The target was a tetracycline repressor-like C-terminal domain-containing protein from Paracoccus. Its binding site lay mainly on helices and combined aromatic and aliphatic side chains with a neighboring patch of charged residues. The binder was a 63-residue minibinder with three helices.

Target sequence: MASQGNLYQTLVMAAKEHLDRTGRLPDSVAALASLAKVDLKDAQQIFASPQAIYDGLIYQGVILLNDALREGVLETDSQDPVSQLRALAEGYGEWAERNPALFRLLSEGLNQPMAEDGTLHRYTLSMRELFLRKLTEMRDLGILAKDTDLNDLLLVLHALVKGANTLFTTRSFDPWLHGDSRSSRLLTRIVFDEFINGILRSHAPVSEHAD

Starting binder sequence: MDDLDKIEELYQKFKKSLSKDPSKEELDDFFDDLNEKFKNNNSLEVLSAIFAYKSKLYDKFFK

Here is the predicted structure of the unmutated complex.
Amino acid sequence: MASQGNLYQTLVMAAKEHLDRTGRLPDSVAALASLAKVDLKDAQQIFASPQAIYDGLIYQGVILLNDALREGVLETDSQDPVSQLRALAEGYGEWAERNPALFRLLSEGLNQPMAEDGTLHRYTLSMRELFLRKLTEMRDLGILAKDTDLNDLLLVLHALVKGANTLFTTRSFDPWLHGDSRSSRLLTRIVFDEFINGILRSHAPVSEHAD
Amino acid sequence: MDDLDKIEELYQKFKKSLSKDPSKEELDDFFDDLNEKFKNNNSLEVLSAIFAYKSKLYDKFFK
């Protein structure tokens, strides 16, 4: 008799493989049970509805992303908010590369209305707060000019992340990316590096020394 | 400490104790024990967390 953990694993692996192959989650628990070769009543003990399949995969993706972000910051071993912001970006890119099916699912979910009590809604607000905290530290330390409007920077960053996510999920048919063999991780790093380096130049304090 | 916090703590301790070349059996034993320890909590959050950490270590060492 399989444990609940083993049953969950079998079902989620089938759902992720189906998502990877087709771009869609199974549209019913019965369809998932068939794909996983599991009795329907057993599958229903884990996933009561198609929404529960989605919720479970979103939660898994968020847990993996949070762990990747933590590892990225710990690896910098630095209190410097610029270095920490770069490490967060690197952690995001690595997670997206390692988890293409979950990355697609989260990216699509971020472009749709979100349930206010849902994991993805909480996640996106948590990320905004984290980025705001890092930008605030940069301004407080004089890395960014005191009059820098951090809400404008957050808007630009948000647009860049959503744009990058859209490009990566549509790259197979995007004419701009035809013949582009660069990895999603490299493309993500380009976007974040251009943002970070750009704001460091554009919002540098007025009192910088001449060389 | 709620079950998700306990699961993360056990996972981080296990990660620290791993050799550079762990076996699949070593990973399976830990995560099977973790599932057994929390078997009475059937929430999707607990099931998702345990499998998320398992899949991450499998990806790290065997992909």

All structures were computed rather than measured, so every effect on binding is a prediction.

In the starting model, binder helix 3 lay against target Y8, Y59, I63 and L64, while helix 1 reached target D67, R70 and E71. Each mutant was made from, and compared with, the parent sequence, meaning the best design up to that point.

The modeled complex suggested that L47I, S48Q and A52F together greatly loosened binding. In the parent sequence, binder L47 lay against target Q4 and Y8, S48 hydrogen-bonded to target Y8 and the G56 backbone, and A52 rested on target I63 and L64. The mutant could not be placed reliably. Enlarging two small residues may have crowded the interface, but the mutations were not separated.

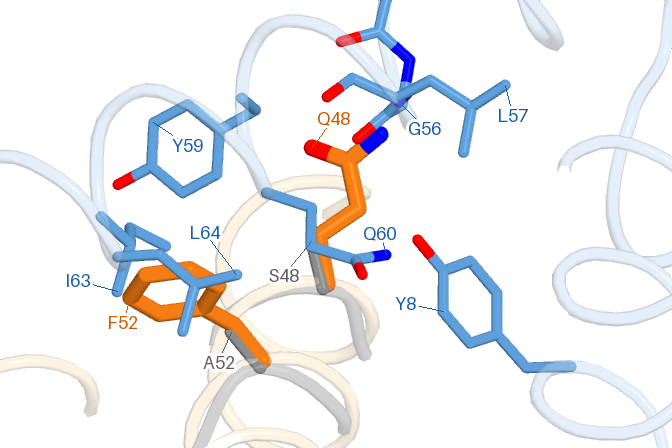
S48Q and A52F overlaid on the parent pose, with old side chains in gray, new ones in orange, and target residues including Y8, G56, I63 and L64 in blue. Throughout, dashed lines are the polar contacts of just the one model drawn; the text counts only contacts that most of the models share.

The A52Y mutant, built from the same parent sequence, was predicted to be a far weaker binder. No dependable arrangement of the complex emerged. The alanine methyl group had let helix 3 sit close to target I63 and L64, probably leaving too little room for a phenol ring.

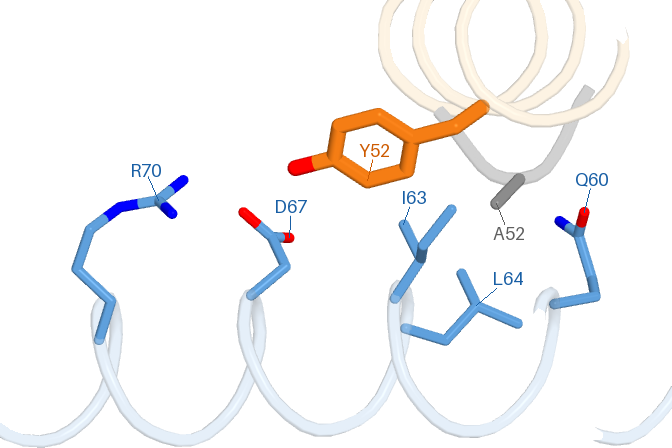
A52Y with target Q60, I63, L64, D67 and R70.

Carrying E45R, the binder was expected to attach much less firmly. Binder E45, early in helix 3, had leaned on target Y59, whereas the mutant had no well-defined position. Reversing the charge may have been unfavorable, although the tyrosine contact alone did not explain so large a loss.

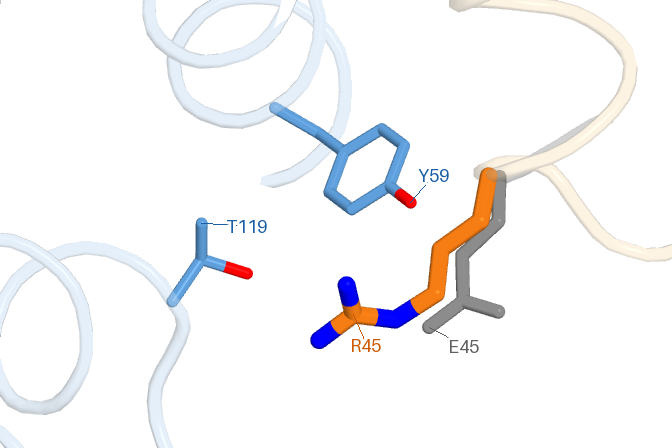
E45R superimposed on the parent pose, beside target Y59 and T119.

Modeling indicated that S48V sharply weakened binding. Binder S48 had touched target Y59 and hydrogen-bonded to Y8 and the G56 backbone; with valine, the docking became uncertain. Valine lacks a hydroxyl and branches close to the main chain, so lost hydrogen bonding and added bulk were both plausible causes.

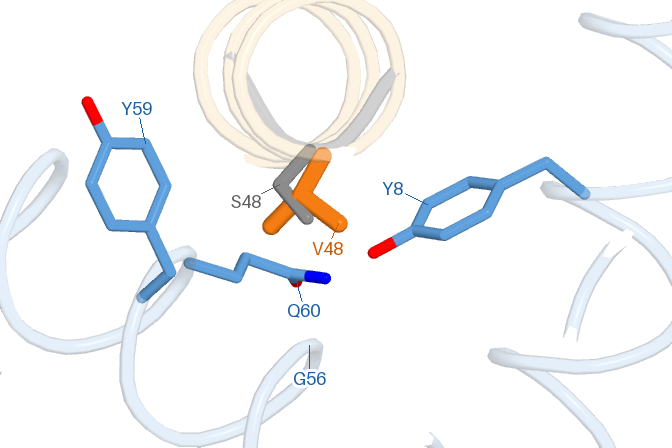
S48V on the parent pose, among target Y8, G56, Y59 and Q60.

The A52E mutant was computed to be a much poorer binder, and its placement was unresolved. In the parent arrangement, glutamate would have pressed a larger, charged group against the nonpolar target residues I63 and L64, where a carboxylate would probably lose water without compensation.

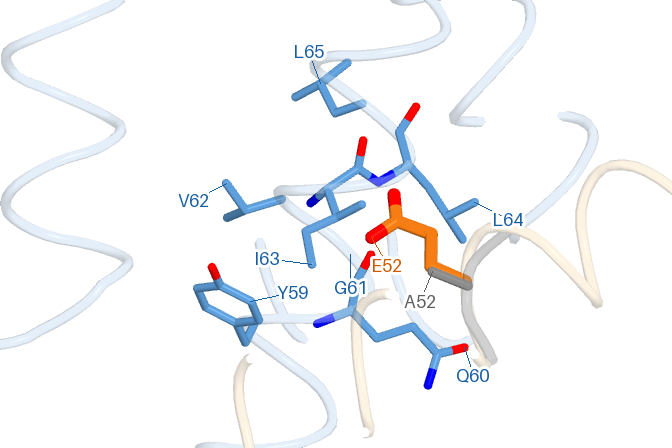
A52E overlaid on the parent pose, with target residues Y59 through L65.

With K6L, N40D and N42I, the binder was predicted to hold far less firmly. Binder K6 in helix 1 and N40 in a loop had made no persistent target contact, and loop residue N42 only grazed target Q4. These contacts did not explain why the mutant lacked a reliable pose; an effect on the binder's own conformation was possible.

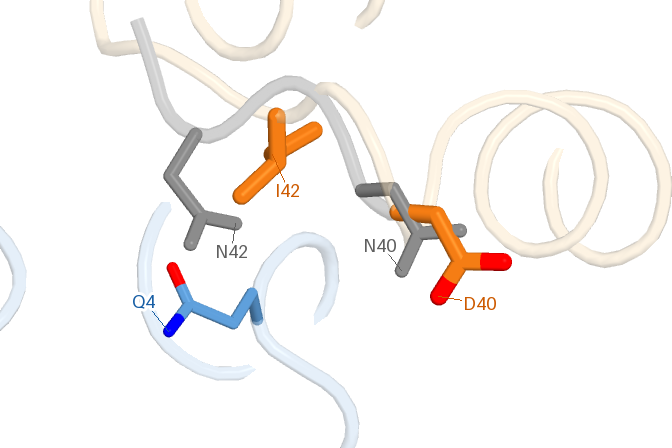
N42I and N40D on the parent pose, with target Q4.

The model suggested that Y11L, E45M and L47I together loosened binding severely. Binder Y11, in helix 1, had brushed target D67, while E45 met target Y59 and L47 met target Q4 and Y8. The new contacts could not be assigned with confidence, and no single mutation could be blamed.

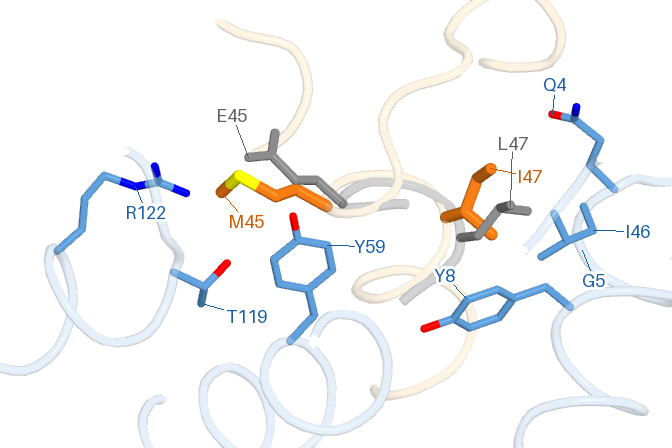
L47I and E45M with target residues including Q4, Y8, Y59 and T119.

The mutant combining L44F, E45Q and K56R, all in helix 3, was predicted to be a weaker binder than the parent sequence. Binder position 44 exchanged target Y8, F47 and A52 for G56 and Y59, while Q45 stayed on target Y59. Binder R56 kept the salt bridges to target D67 and E71, added another to E94, and touched A68 instead of L64. Binder S48 also gained packing against target Y8, and binder K60 paired with target E71. The extra ion pairs apparently did not offset the other changes.

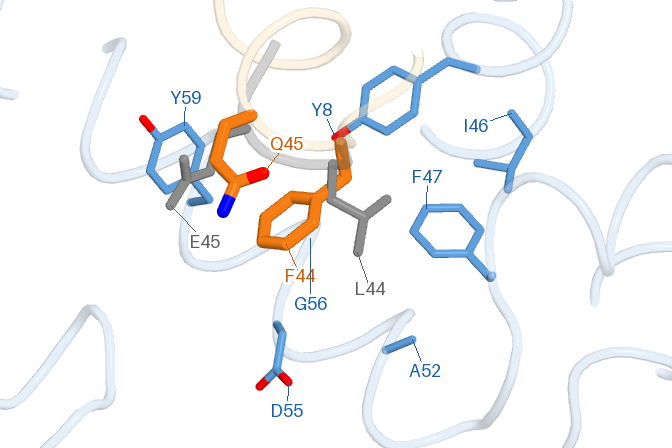
L44F and E45Q with target residues including Y8, F47, A52, G56 and Y59.

Carrying Q12R, K54R and D59E, the binder was expected to attach about as firmly as before. In helix 1, R12 replaced a hydrogen bond to target D67 with a salt bridge, but lay against the similarly charged target R70, so attraction and repulsion may have canceled. In helix 3, R54 kept the hydrogen bond to target Q9, and E59 still only skimmed target R98. Binder D2 gained a salt bridge to target R122. The parent sequence was retained.

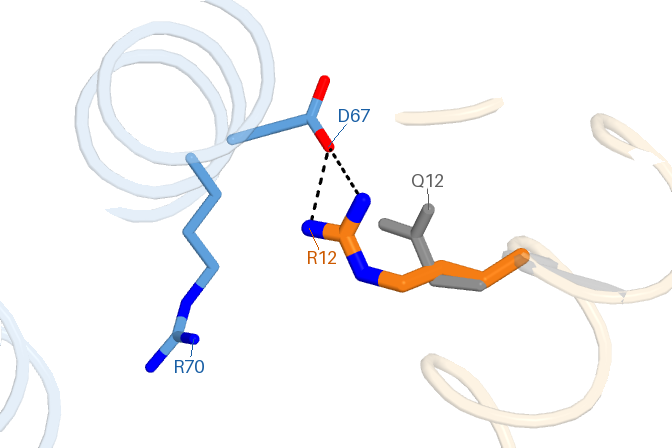
Q12R beside target D67 and R70, with the old binder laid onto the new pose.

The modeled complex suggested that E45A loosened binding. Alanine still touched target Y59, but the salt bridge between binder E8 and target R70 disappeared. Touching the tyrosine therefore seemed insufficient, and glutamate may have helped to position the binder as a whole.

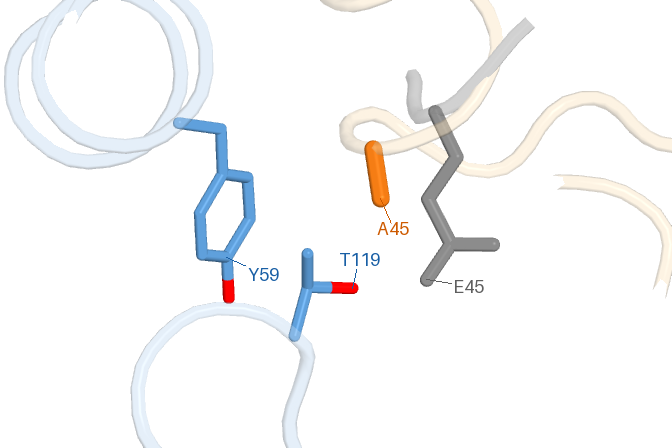
E45A with target Y59 and T119.

The mutant bearing L47S, S48M and Y53H was computed to be a far weaker binder, with no trustworthy docked arrangement. The mutations shrank the leucine that had covered target Y8, removed the hydroxyl at binder position 48, and altered the ring that had rested on target I63. Any could have contributed, although the result agreed with the earlier losses on replacing S48.

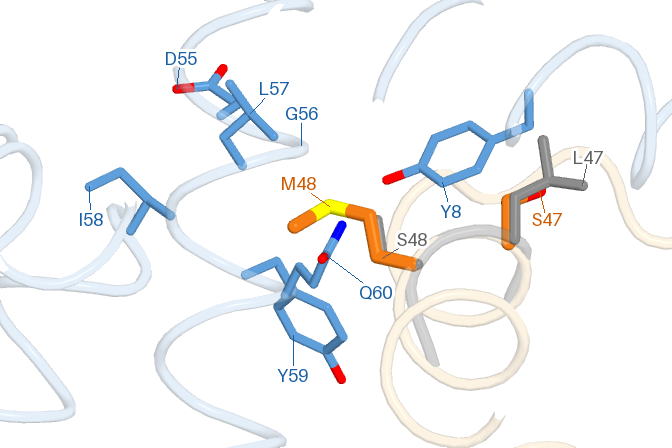
S48M and L47S superimposed on the parent pose, with target Y8 and D55 through Q60.

With K56G, the binder was predicted to attach much more loosely, and its position became uncertain. Binder K56 had lain along target L64 and D67 and formed salt bridges with D67 and E71. Glycine offers neither packing nor charge and tends to destabilize helices, all of which may have mattered.

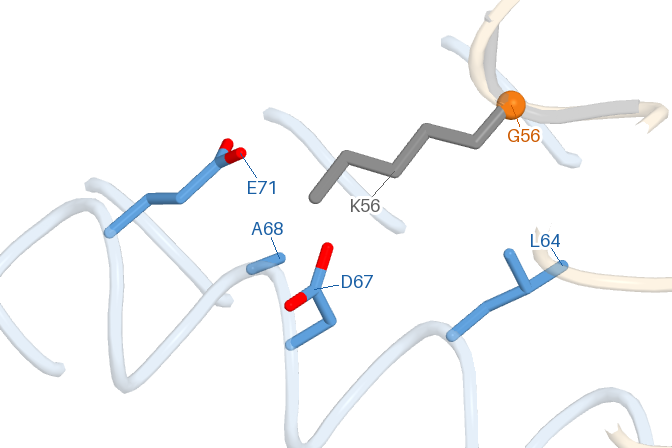
K56G on the parent pose, with target L64, D67, A68 and E71.

Modeling indicated that E45L greatly weakened binding. Leucine might have seemed a suitable partner for target Y59, yet no convincing complex formed. Together with the arginine and alanine mutants, this implied a preference for glutamate that simple packing did not explain.

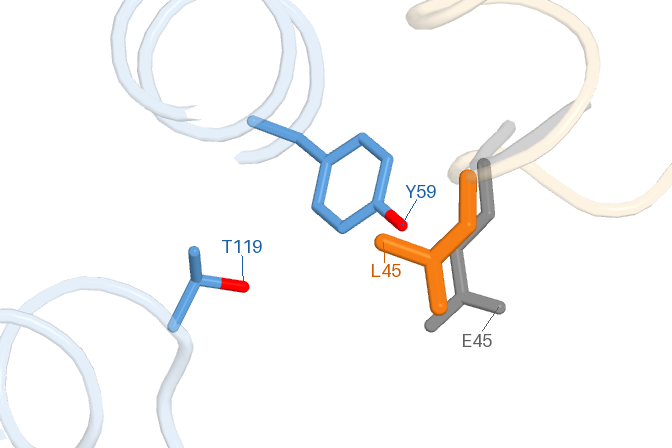
E45L overlaid on the parent pose, beside target Y59 and T119.

The N42A mutant was predicted to be a stronger binder and became the new parent sequence. Like asparagine, alanine in this binder loop made only glancing contact with target Q4, leaving the gain unexplained by that contact. A small residue may have suited the approach to helix 3; the larger isoleucine had been tried only alongside other mutations.

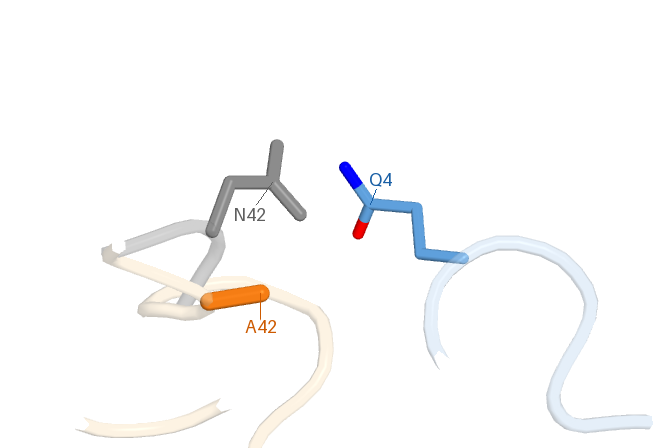
N42A with target Q4.

Carrying A52F in addition to N42A, the binder was expected to attach far less firmly. In this parent sequence, binder A52 contacted target Q60, I63 and L64. Phenylalanine kept I63 and L64 but reached D67 instead of Q60. Binder Y11 and Q12 lost their hydrogen bonds to target D67, and binder L4 left target Y59. The ring probably displaced helix 1, consistent with the poor showing of every larger residue tried here.

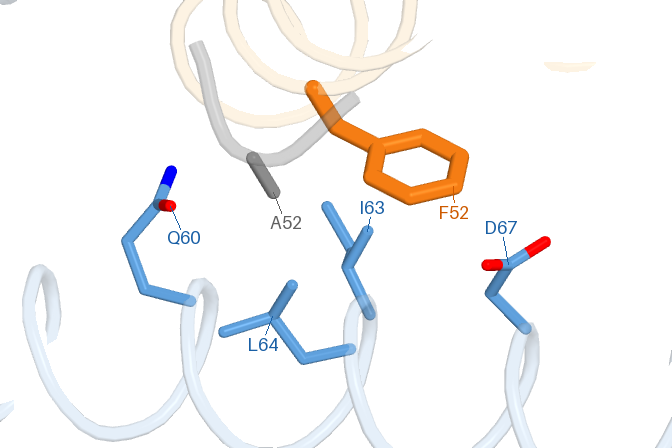
A52F among target Q60, I63, L64 and D67.

The modeled complex suggested that N35Y, L47I and F51V greatly loosened binding relative to the N42A parent sequence. In helix 2, position 35 traded a faint contact with target G5 for packing and hydrogen bonding with Q4. Binder I47 kept target Y8 but lost Q4, and V51 kept target Y8 and Q9 but lost V12 and Q60. Binder Y11 and S48 gained packing against target D67 and Y8, respectively, yet hydrogen bonds from S48 to the target G56 backbone and from K54 to target Q9 vanished. Helix 3 may have been less well seated.

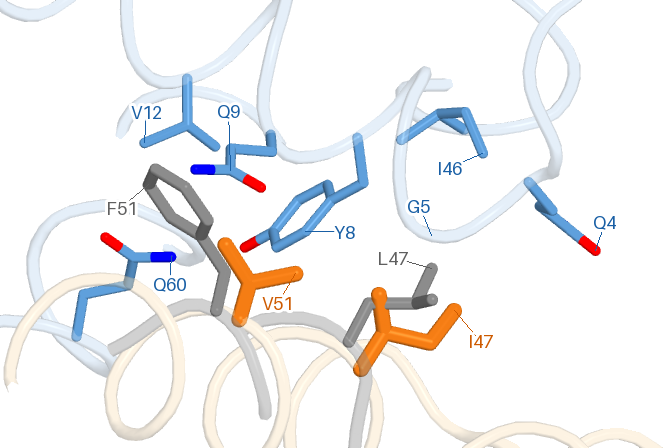
F51V and L47I with target residues including Q4, Y8, Q9, V12 and Q60.

The mutant adding Q12Y, A49L and F51V to the N42A parent sequence was predicted to be a far stronger binder, and all three mutations were kept. Binder Y12 preserved the hydrogen bond to target D67 and lay against R70, without the charge repulsion that arginine had brought. Binder L49 only lightly touched target I63 and Y123, whereas alanine had sat against I63. Binder V51 retained target Y8, Q9 and V12 and exchanged Q60 for M13.

The binder also shifted. Its D2 and D5 formed salt bridges with target R122, its L4 moved from target Y59 to R122, and its Y11 and K15 lost their hydrogen bond and salt bridge, respectively, to target D67. The gain may have come from this repositioning. No mutation could be credited alone, particularly as F51V had also appeared in a mutant predicted to bind much more weakly.

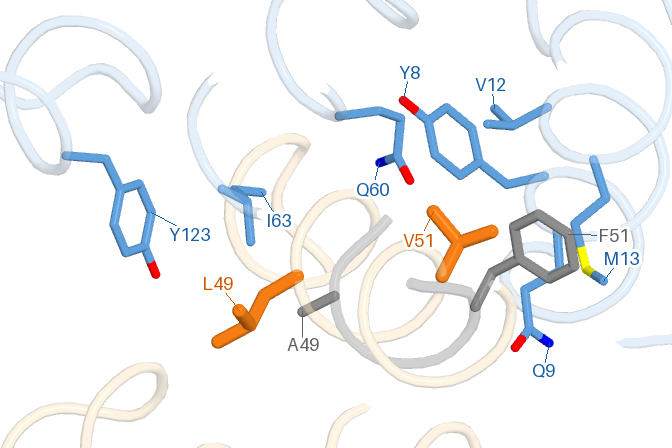
F51V and A49L with target residues including Y8, V12, M13, I63 and Y123.

The best design overall carried Q12Y, N42A, A49L and F51V, and was predicted to bind far better than the starting design, with a confidently modeled interface.

Final binder sequence: MDDLDKIEELYYKFKKSLSKDPSKEELDDFFDDLNEKFKNNASLEVLSLIVAYKSKLYDKFFK

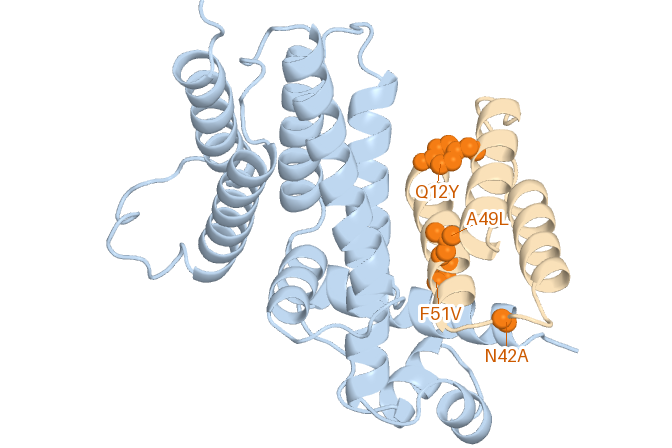
The whole final complex, with the target in pale blue, the binder in pale orange, and side chains that differ from the start as orange spheres.

Taken together, the predictions favored a closely seated helix 3 with small residues at its center: serine at binder position 48, hydrogen-bonding to target Y8, and alanine at 52, against target I63 and L64. Around them, the best model placed aliphatic residues at 44, 47 and 51 over target Y8, although valine at 51 was favored only together with Y12 and L49. Glutamate was preferred at 45, where it ended beside target G118 and T119, and alanine at loop position 42.

At the charged patch, the predictions favored lysine at binder position 56, paired with target D67 and E71. The best model also set binder Y12 against target D67 and R70, and paired binder E8 with target R70, K15 with target E71, D2 and D5 with target R122, and D59 with target K16, although these were not tested individually. The predictions disfavored enlarging position 52, replacing S48 or E45, and removing the side chain at 56. Every combination that replaced L47 also fared poorly.